# Mutating a nanobody against a Zophobas morio Toprim domain

A histidine sits on a loop between a strand and a helix in the target, a Toprim domain-containing protein from Zophobas morio. Its ring can both donate and accept hydrogen bonds. Nearby, leucines and isoleucines form a greasy surface bordered by charged and polar residues. The binder is a nanobody (VHH) of 112 residues.

Target sequence: MKFQEIILVEGKGDVERIKQAFPNDEIDFLISHGLGFNEKLLELCRQANESRGLIVFTDPDGPGNKIREKVNEYLNFKCKNAFIDKKKIVDHGKIGVAEAELVDIVEAIKNAVTFEGNNGETIS

Starting nanobody: EVQLVESGGGLVQAGGSLRLSCVASGIISLLLGVAWYRQPPGNERDWVATIEDDSIDYADSVKGRFTVSRDNAKNTLYLQMNSLEPEDTATYYCWDDYLAIWGQGTLVTVSS

Predicted complex (target, then binder):
């Protein structure tokens, strides 16, 4: 099955991990390479969001959250956001999408919502 | 669908020139980080040249003979290959580092 949304991640390791979580699905990605405030990358994110929708799925750490903030601000918070459960990351001492359990990645992507969704969840 | 499509390959005599194109389609209107690779028959895929933003870099084996360029209005990456040698015979691939996708390749054959 082909995903509608394009998934923004920080690196190639994240792409490979997400593909493992969805082995029977075709997913298109956009990789930031840690350049969340680069205007050219932000414009690619905007084009992705307008054409197919964007799911922001950056690492749950300082740099990853800054990329998420910048992309969401540039898109007027009209993109979806996926989050790895912080509690599980702290318990395992691991940081990042590439190290997350496959079931947690599946859940994060399936539960992705816009900032203005029903729950009104605020990006911290 | 997000795709990279190479074209312009063919048969050319040694000393000749050939221009390859890589057209990005779908949502890609900016070719931020793109590269050319080549795979000689029976060998591994080798890096040829990269454009990252406005920075350009070349493999030593092609420096001075190959020129990479980009036309953002056409979403197209070019590889101008001059002074071709039989050793340049390969399938040439376009790579987009921000989308993590390959093109399907275009064959270049340089005859002696």
């Amino acid at each position: 099955m082909k995903f509608q949304e394009i998934i923004l991640v920080e690196g190639k390791g994240d792409v490979e991990r997400i593909k493992q979580a969805f082995p029977n699905d075709e997913i298109d990605f956009l990789i930031s390479h840690g350049l969340g405030f680069n205007e050219k990358l932000l414009e690619l994110c905007r084009q992705a969001n307008e054409s197919r929708g964007l799911i922001v799925f950056t690492d749950p750490d300082g740099p990853g959250n800054k990329i998420r903030e910048k992309v969401n601000e540039y898109l007027n918070f009209k993109c979806k956001n996926a989050f790895i459960d912080k509690k599980k990351i702290v318990d395992h001492g691991k940081i990042g999408v590439a190290e997350a359990e496959l079931v947690d990645i599946v859940e994060a992507i399936k539960n992705a919502v816009t900032f203005e969704g029903n729950n009104g969840e605020t990006i911290s | 669908e997000v795709q990279l499509v190479e074209s312009g390959g063919g048969l050319v005599q040694a000393g000749g020139s050939l221009r390859l194109s890589c057209v990005a389609s779908g949502i890609i209107s900016l070719l931020l980080g793109v590269a050319w690779y080549r795979q000689p028959p029976g060998n591994e895929r080798d890096w040829v040249a990269t454009i990252e933003d406005d920075s350009i870099d070349y493999a030593d084996s092609v420096k001075g003979r190959f020129t990479v360029s980009r036309d953002n209005a056409k979403n197209t990456l070019y590889l101008q290959m001059n002074s071709l040698e039989p050793e340049d015979t390969a399938t040439y691939y376009c790579w987009d580092d921000y989308l993590a996708i390959w093109g399907q390749g275009t064959l270049v054959t340089v005859s002696s």

All structures and binding outcomes here are computed rather than measured. Numbering is sequential along each chain and follows no antibody scheme.

In the starting model, the binder's CDR1 loop lies against the target helix that carries Lys40, Leu44 and Gln47, and CDR2 offers aspartates to that lysine. CDR3 reaches the histidine, His33, and its Tyr98 hydrogen-bonds backbone to backbone with the target's Ile31. Every mutation is in the binder, and each candidate is compared with its parent, the best design so far.

## 1. L99K

L99K makes predicted binding stronger. The binder's Leu99, in CDR3, rests on target Leu30, whereas lysine only grazes target Phe29, Leu30 and Leu44. Elsewhere, binder Ile28 replaces Ile27 against target Ile6, Ser29 loses a hydrogen bond to target Gln47, and Asp54 loses its salt bridge to target Lys40. These shifts do not readily explain the gain. The candidate becomes the parent.

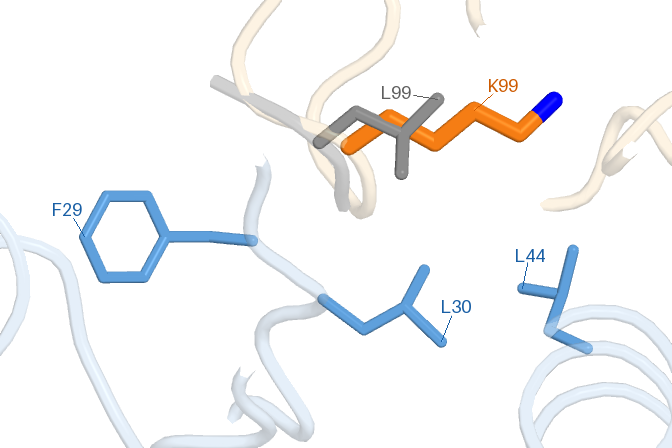
L99K beside target Phe29, Leu30 and Leu44, with the old side chain in gray, the new one in orange and the target's residues in blue. The close-ups each come from a single predicted structure, whose polar contacts are dashed; a bond that most other predictions lack is treated as absent in the text.

## 2. L32E + E52N + D53F

With L32E + E52N + D53F, predicted binding is far weaker, and the model finds no reliable pose. In the parent, CDR1's Leu32 lies against target Lys40, Leu41 and Leu44, while in CDR2 Asp53 forms a salt bridge with Lys40 and Glu52 has no steady partner. Placing a charge among leucines and removing a salt bridge could both be costly, but their effects cannot be separated here.

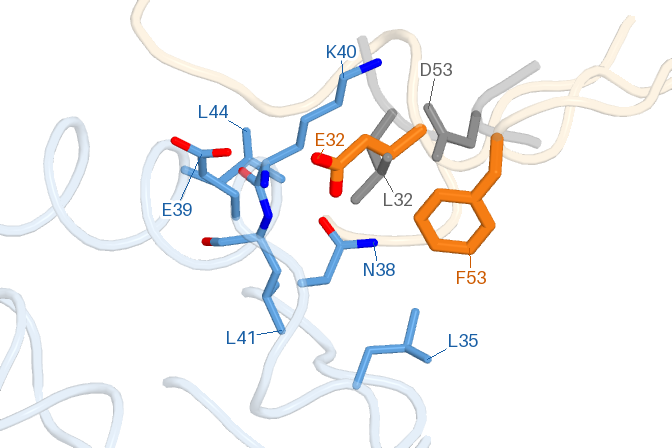
L32E and D53F, laid onto the parent's pose, near target Asn38, Lys40, Leu41 and Leu44.

## 3. S29Y + L30F + D97Q

S29Y + L30F + D97Q also gives much weaker predicted binding, with no trustworthy pose. In the parent's CDR1, Ser29 brushes target Gln47 and Leu30 sits on target Lys40, Glu43 and Leu44. CDR3's Asp97 pairs with target Lys12 and hydrogen-bonds to His33. The aromatic rings may crowd the helix, or the loss of aspartate's charge may matter more.

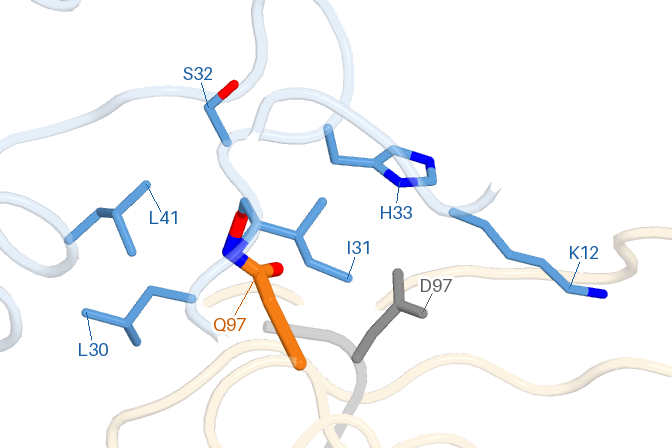
D97Q among target Lys12, Ile31, Ser32 and His33.

## 4. S29P + L30R + K99R

Predicted binding falls sharply with S29P + L30R + K99R, and the complex cannot be placed with confidence. Binder Ser29 and Lys99 touch the target only lightly in the parent, but proline restricts a loop's backbone. Arginine at binder position 30 also swaps a nonpolar contact with target Leu44 for a positive charge near Lys40. Any of the mutations could contribute.

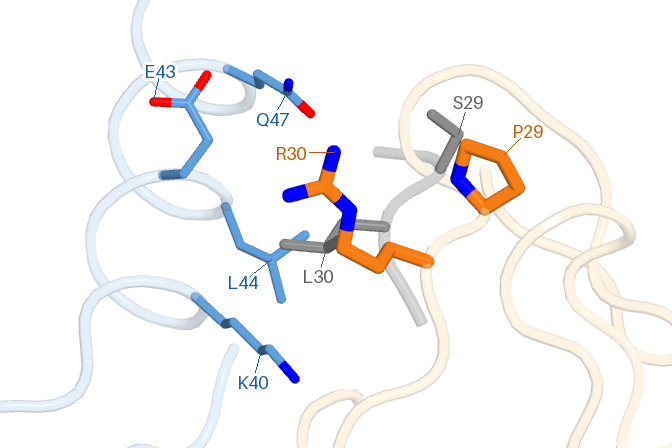
L30R and S29P beside target Lys40, Glu43, Leu44 and Gln47.

## 5. D53Q

D53Q alone leaves predicted binding far weaker, without a credible pose. Glutamine is polar but neutral, so it cannot keep the salt bridge from the binder's Asp53 to target Lys40. This parent appears to depend on that charge pair.

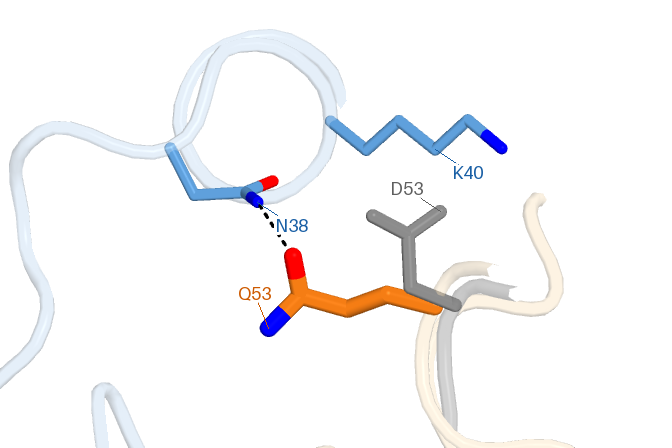
D53Q near target Asn38 and Lys40.

## 6. I28L + S29L + K99L

For I28L + S29L + K99L, predicted binding is much weaker and the placement is uncertain. The parent's Ile28, in CDR1, nestles against target Ile6, Leu30 and Ala48, while Ser29 and Lys99 make only glancing contacts. Leucine at 29 and 99 makes the binder greasier, which evidently does not ensure a better fit. No single mutation can be blamed.

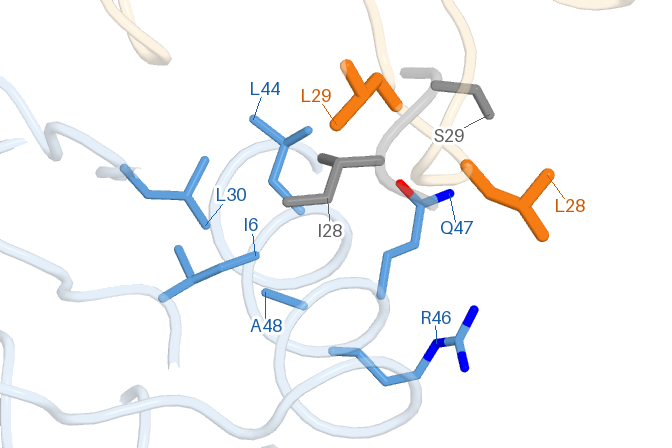
I28L and S29L, laid onto the parent's pose, near target Ile6, Leu30, Leu44, Gln47 and Ala48.

## 7. D53G

D53G makes predicted binding far weaker, again with no dependable pose. Glycine removes the binder side chain that pairs with target Lys40 and may loosen CDR2. Since glutamine fares similarly, the lost negative charge is the simplest shared explanation.

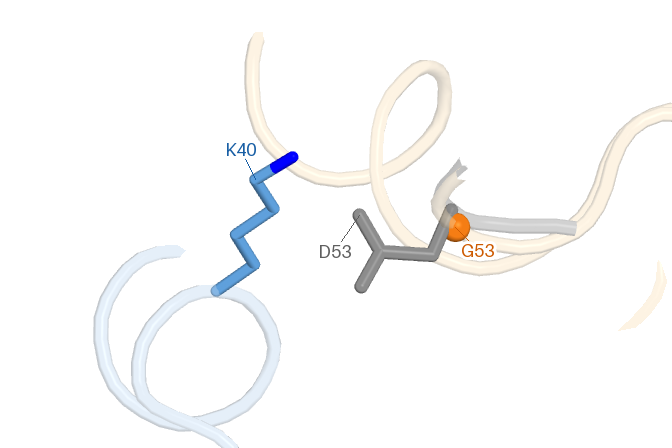
D53G, laid onto the parent's pose, beside target Lys40.

## 8. D97A

A large drop in predicted binding follows D97A, and no convincing pose remains. The binder's Asp97 forms a salt bridge with target Lys12 and hydrogen-bonds to His33 through both backbone and side chain. Alanine's methyl group can supply neither the charge nor the side-chain bond, which probably accounts for the loss.

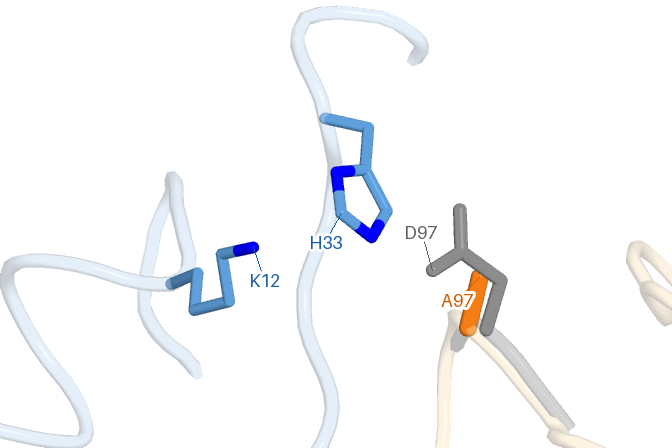
D97A beside target Lys12 and His33.

## 9. I28L

On its own, I28L gives stronger predicted binding. Leucine keeps isoleucine's contacts with target Ile6, Leu30 and Ala48 and also reaches Leu44 and Gln47, while binder Leu32 gains a contact with target Asn38. Leucine branches farther from the backbone, which seems to suit this space between strands and helix. The loss in candidate 6 therefore probably involves the accompanying mutations. I28L is carried forward.

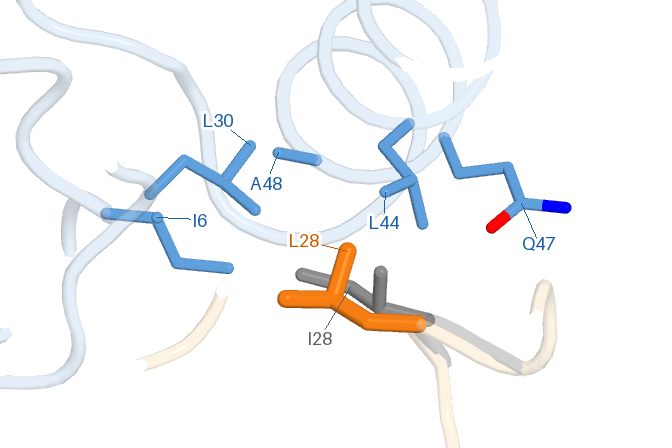
I28L among target Ile6, Leu30, Leu44, Gln47 and Ala48.

## 10. L31P

Predicted binding is far weaker with L31P. The binder's Leu31 only skims target Lys40, proline makes no steady contact, and neighboring Leu32 loses touch with target Asn38. These changes look small for so large an effect. Proline, with its constrained backbone and missing amide hydrogen, may disturb the shape of CDR1.

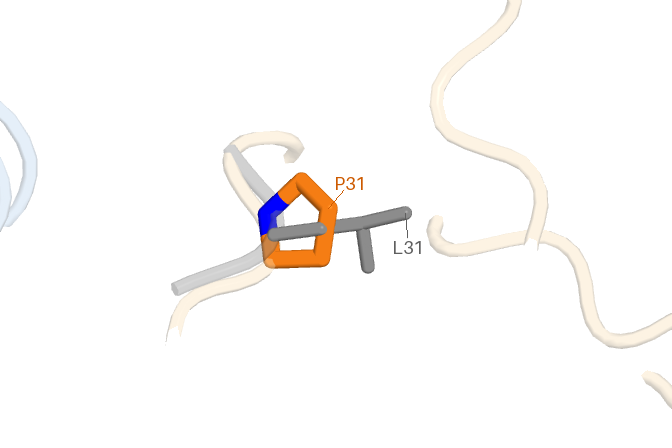
L31P, with no target residue close enough to be drawn.

## 11. D97E

D97E weakens predicted binding. In this parent, Asp97 holds target His33 through both backbone and side chain, whereas glutamate keeps only the backbone hydrogen bond. The charge is unchanged, so the extra methylene probably carries the carboxylate out of position.

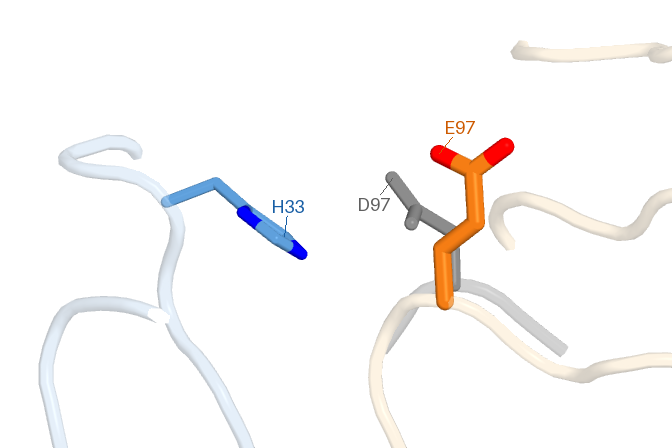
D97E beside target His33.

## 12. L30F

With L30F, predicted binding is weaker. Phenylalanine at this CDR1 position touches target Glu43 and Leu44 just as leucine does, so the contacts do not explain the difference. A broad, flat ring may simply fit the helix less well.

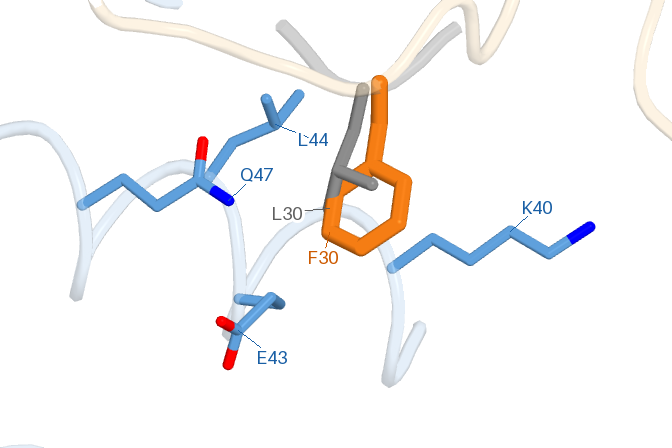
L30F beside target Lys40, Glu43, Leu44 and Gln47.

## 13. L30D

L30D yields weaker predicted binding too. Aspartate keeps the contact with target Leu44 but loses that with Glu43, whose negative charge may repel it. Binder Lys99 settles onto Leu44, but Ser29 loses its backbone hydrogen bond to target Gln47 and Leu32 leaves target Asn38. Binder position 30 seems to prefer a nonpolar side chain.

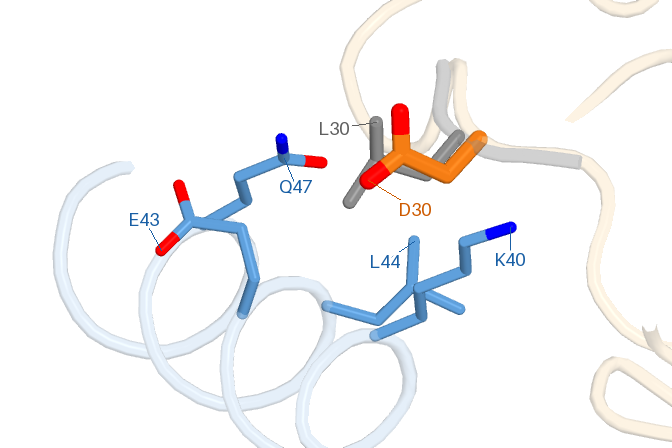
L30D beside target Lys40, Glu43, Leu44 and Gln47.

## 14. L30I

Predicted binding grows stronger with L30I. Isoleucine retains target Glu43 and Leu44 and adds Lys40 and Gln47, spanning more of the helix. Given the results with phenylalanine and aspartate, a compact aliphatic shape seems to fit best, probably because it can lie against the hydrocarbon stems of those polar residues. This candidate is the new parent.

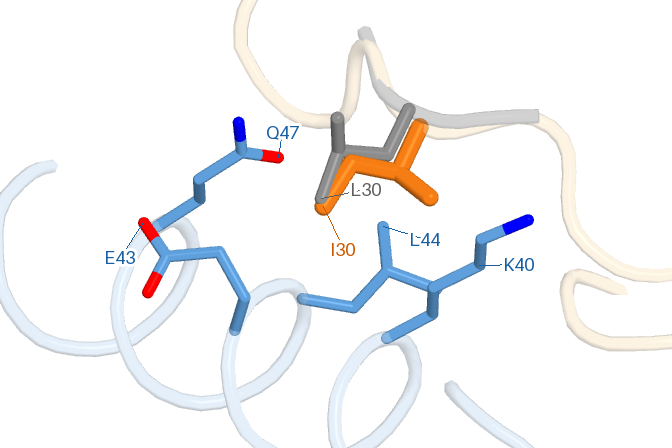
L30I beside target Lys40, Glu43, Leu44 and Gln47.

## 15. D97A

On the new parent, D97A makes predicted binding weaker, though less drastically than in candidate 8. Alanine keeps the backbone hydrogen bond to target His33 and loses the side-chain one, as glutamate does. The revised CDR1 may help preserve the pose, but aspartate is still preferred.

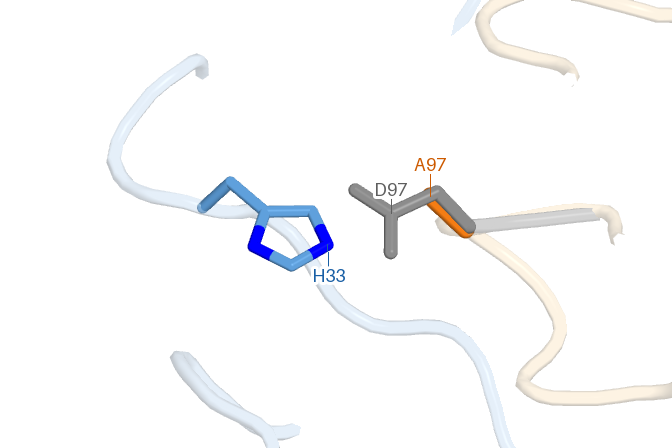
D97A beside target His33.

## 16. I27L + S29R + D53R

I27L + S29R + D53R leaves predicted binding far weaker, with no reliable pose. In the parent, Ile27 leans on target Ser51 and Arg52, Ser29 hydrogen-bonds to Gln47, and Asp53 pairs with Lys40. Reversing the charge opposite that lysine is a plausible cause, in line with candidates 5 and 7, though the CDR1 mutations may contribute.

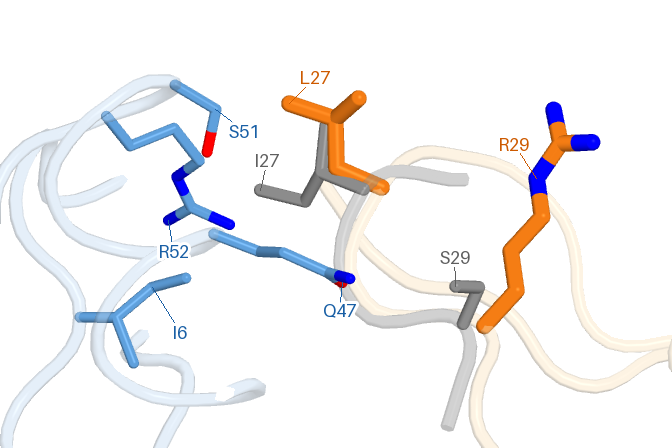
I27L and S29R near target Ile6, Gln47, Ser51 and Arg52.

## 17. D57K

Predicted binding is essentially unchanged by D57K. Neither aspartate nor lysine at this CDR2 position makes steady contact with the target, which probably explains why reversing the charge matters so little. The parent stays as it is.

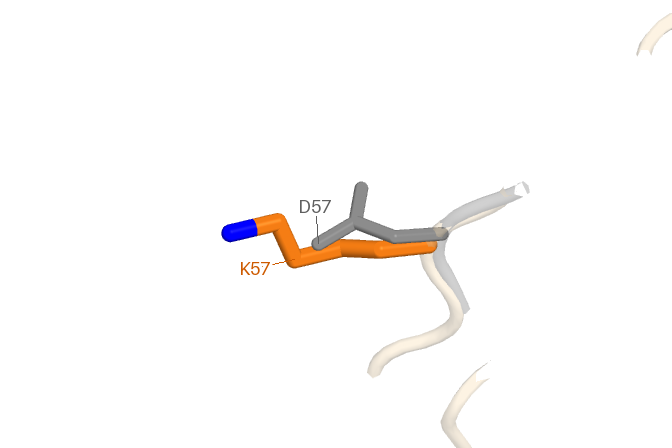
D57K, with no target residue close enough to be drawn.

## 18. S29K + L32I + D57K

Together, S29K + L32I + D57K give stronger predicted binding. Binder Lys29 gives up serine's hydrogen bonds to target Gln47 and only brushes Leu44 and Gln47. Ile32 keeps target Lys40 and Leu41 and trades Asn38 for Leu44, which binder Lys99 now also contacts. Lys57 still has no steady partner.

Better packing around target Leu44 may outweigh the lost hydrogen bonds. D57K does little alone, which points toward the CDR1 mutations, but neither is tested separately. All three are carried forward.

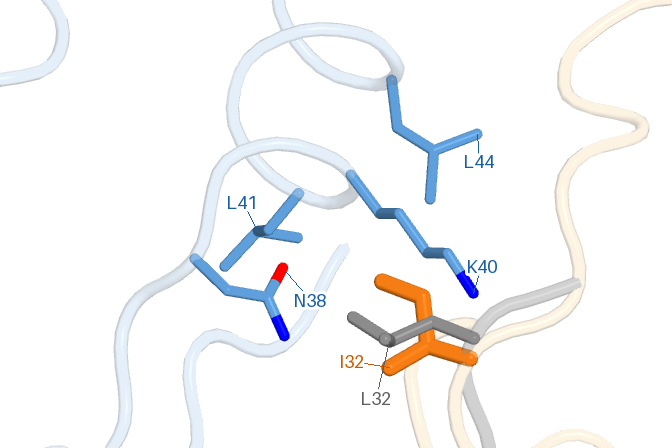
L32I among target Asn38, Lys40, Leu41 and Leu44.

## 19. L28H

L28H makes predicted binding much weaker, and the pose becomes unreliable. The parent's Leu28 sits among target Ile6, Leu30, Leu44, Gln47 and Ala48. Histidine's polar ring would probably find few hydrogen-bond partners in this largely nonpolar space.

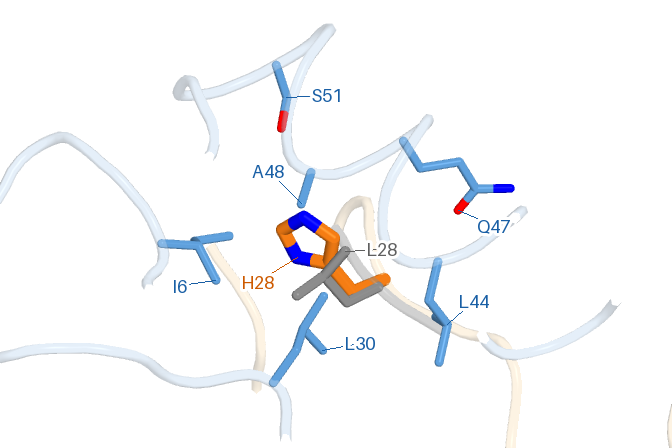
L28H among target Ile6, Leu30, Leu44, Gln47, Ala48 and Ser51.

## The best design

Candidate 18 is the best overall, carrying I28L + S29K + L30I + L32I + D57K + L99K. Its predicted binding is far stronger than that of the starting nanobody, and its interface is modelled with confidence.

Final sequence: EVQLVESGGGLVQAGGSLRLSCVASGILKILIGVAWYRQPPGNERDWVATIEDDSIKYADSVKGRFTVSRDNAKNTLYLQMNSLEPEDTATYYCWDDYKAIWGQGTLVTVSS

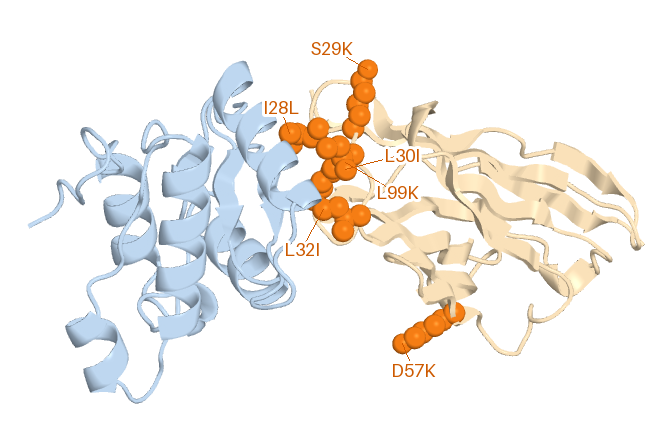
The whole final complex, with the target in pale blue, the binder in pale orange and the side chains that differ from the start as orange spheres.

## What this target wants from a binder

The predictions favor aliphatic CDR1 side chains gathered around target Leu44. Binder position 28 does best with leucine, reaching target Ile6, Leu30 and Ala48, and position 30 with isoleucine, lying along the helix. Isoleucine at 32 covers target Lys40, Leu41 and Leu44, although its own contribution is not isolated. The swaps at 28 and 30 run in opposite directions, so shape appears to matter as well as hydrophobicity.

In CDR3, the predictions favor Asp97, which hydrogen-bonds to target His33 and, in the final model, pairs with Lys12. Lysine is preferred to leucine at 99, for unclear reasons. Binder Tyr98 holds target Ile31 through the backbone, while Trp95 and Ala100 rest on target Lys12 and Val15, but none of these is varied.

Binder Asp53 is also worth keeping, since every candidate that replaces it has far weaker predicted binding. Its salt bridge to target Lys40 does not appear in the final model, however, so its role there is less certain. Position 57 tolerates either charge.

The predictions argue against histidine at binder position 28, phenylalanine or aspartate at 30, proline at 31, a neutral residue at 53, and either lengthening or trimming Asp97.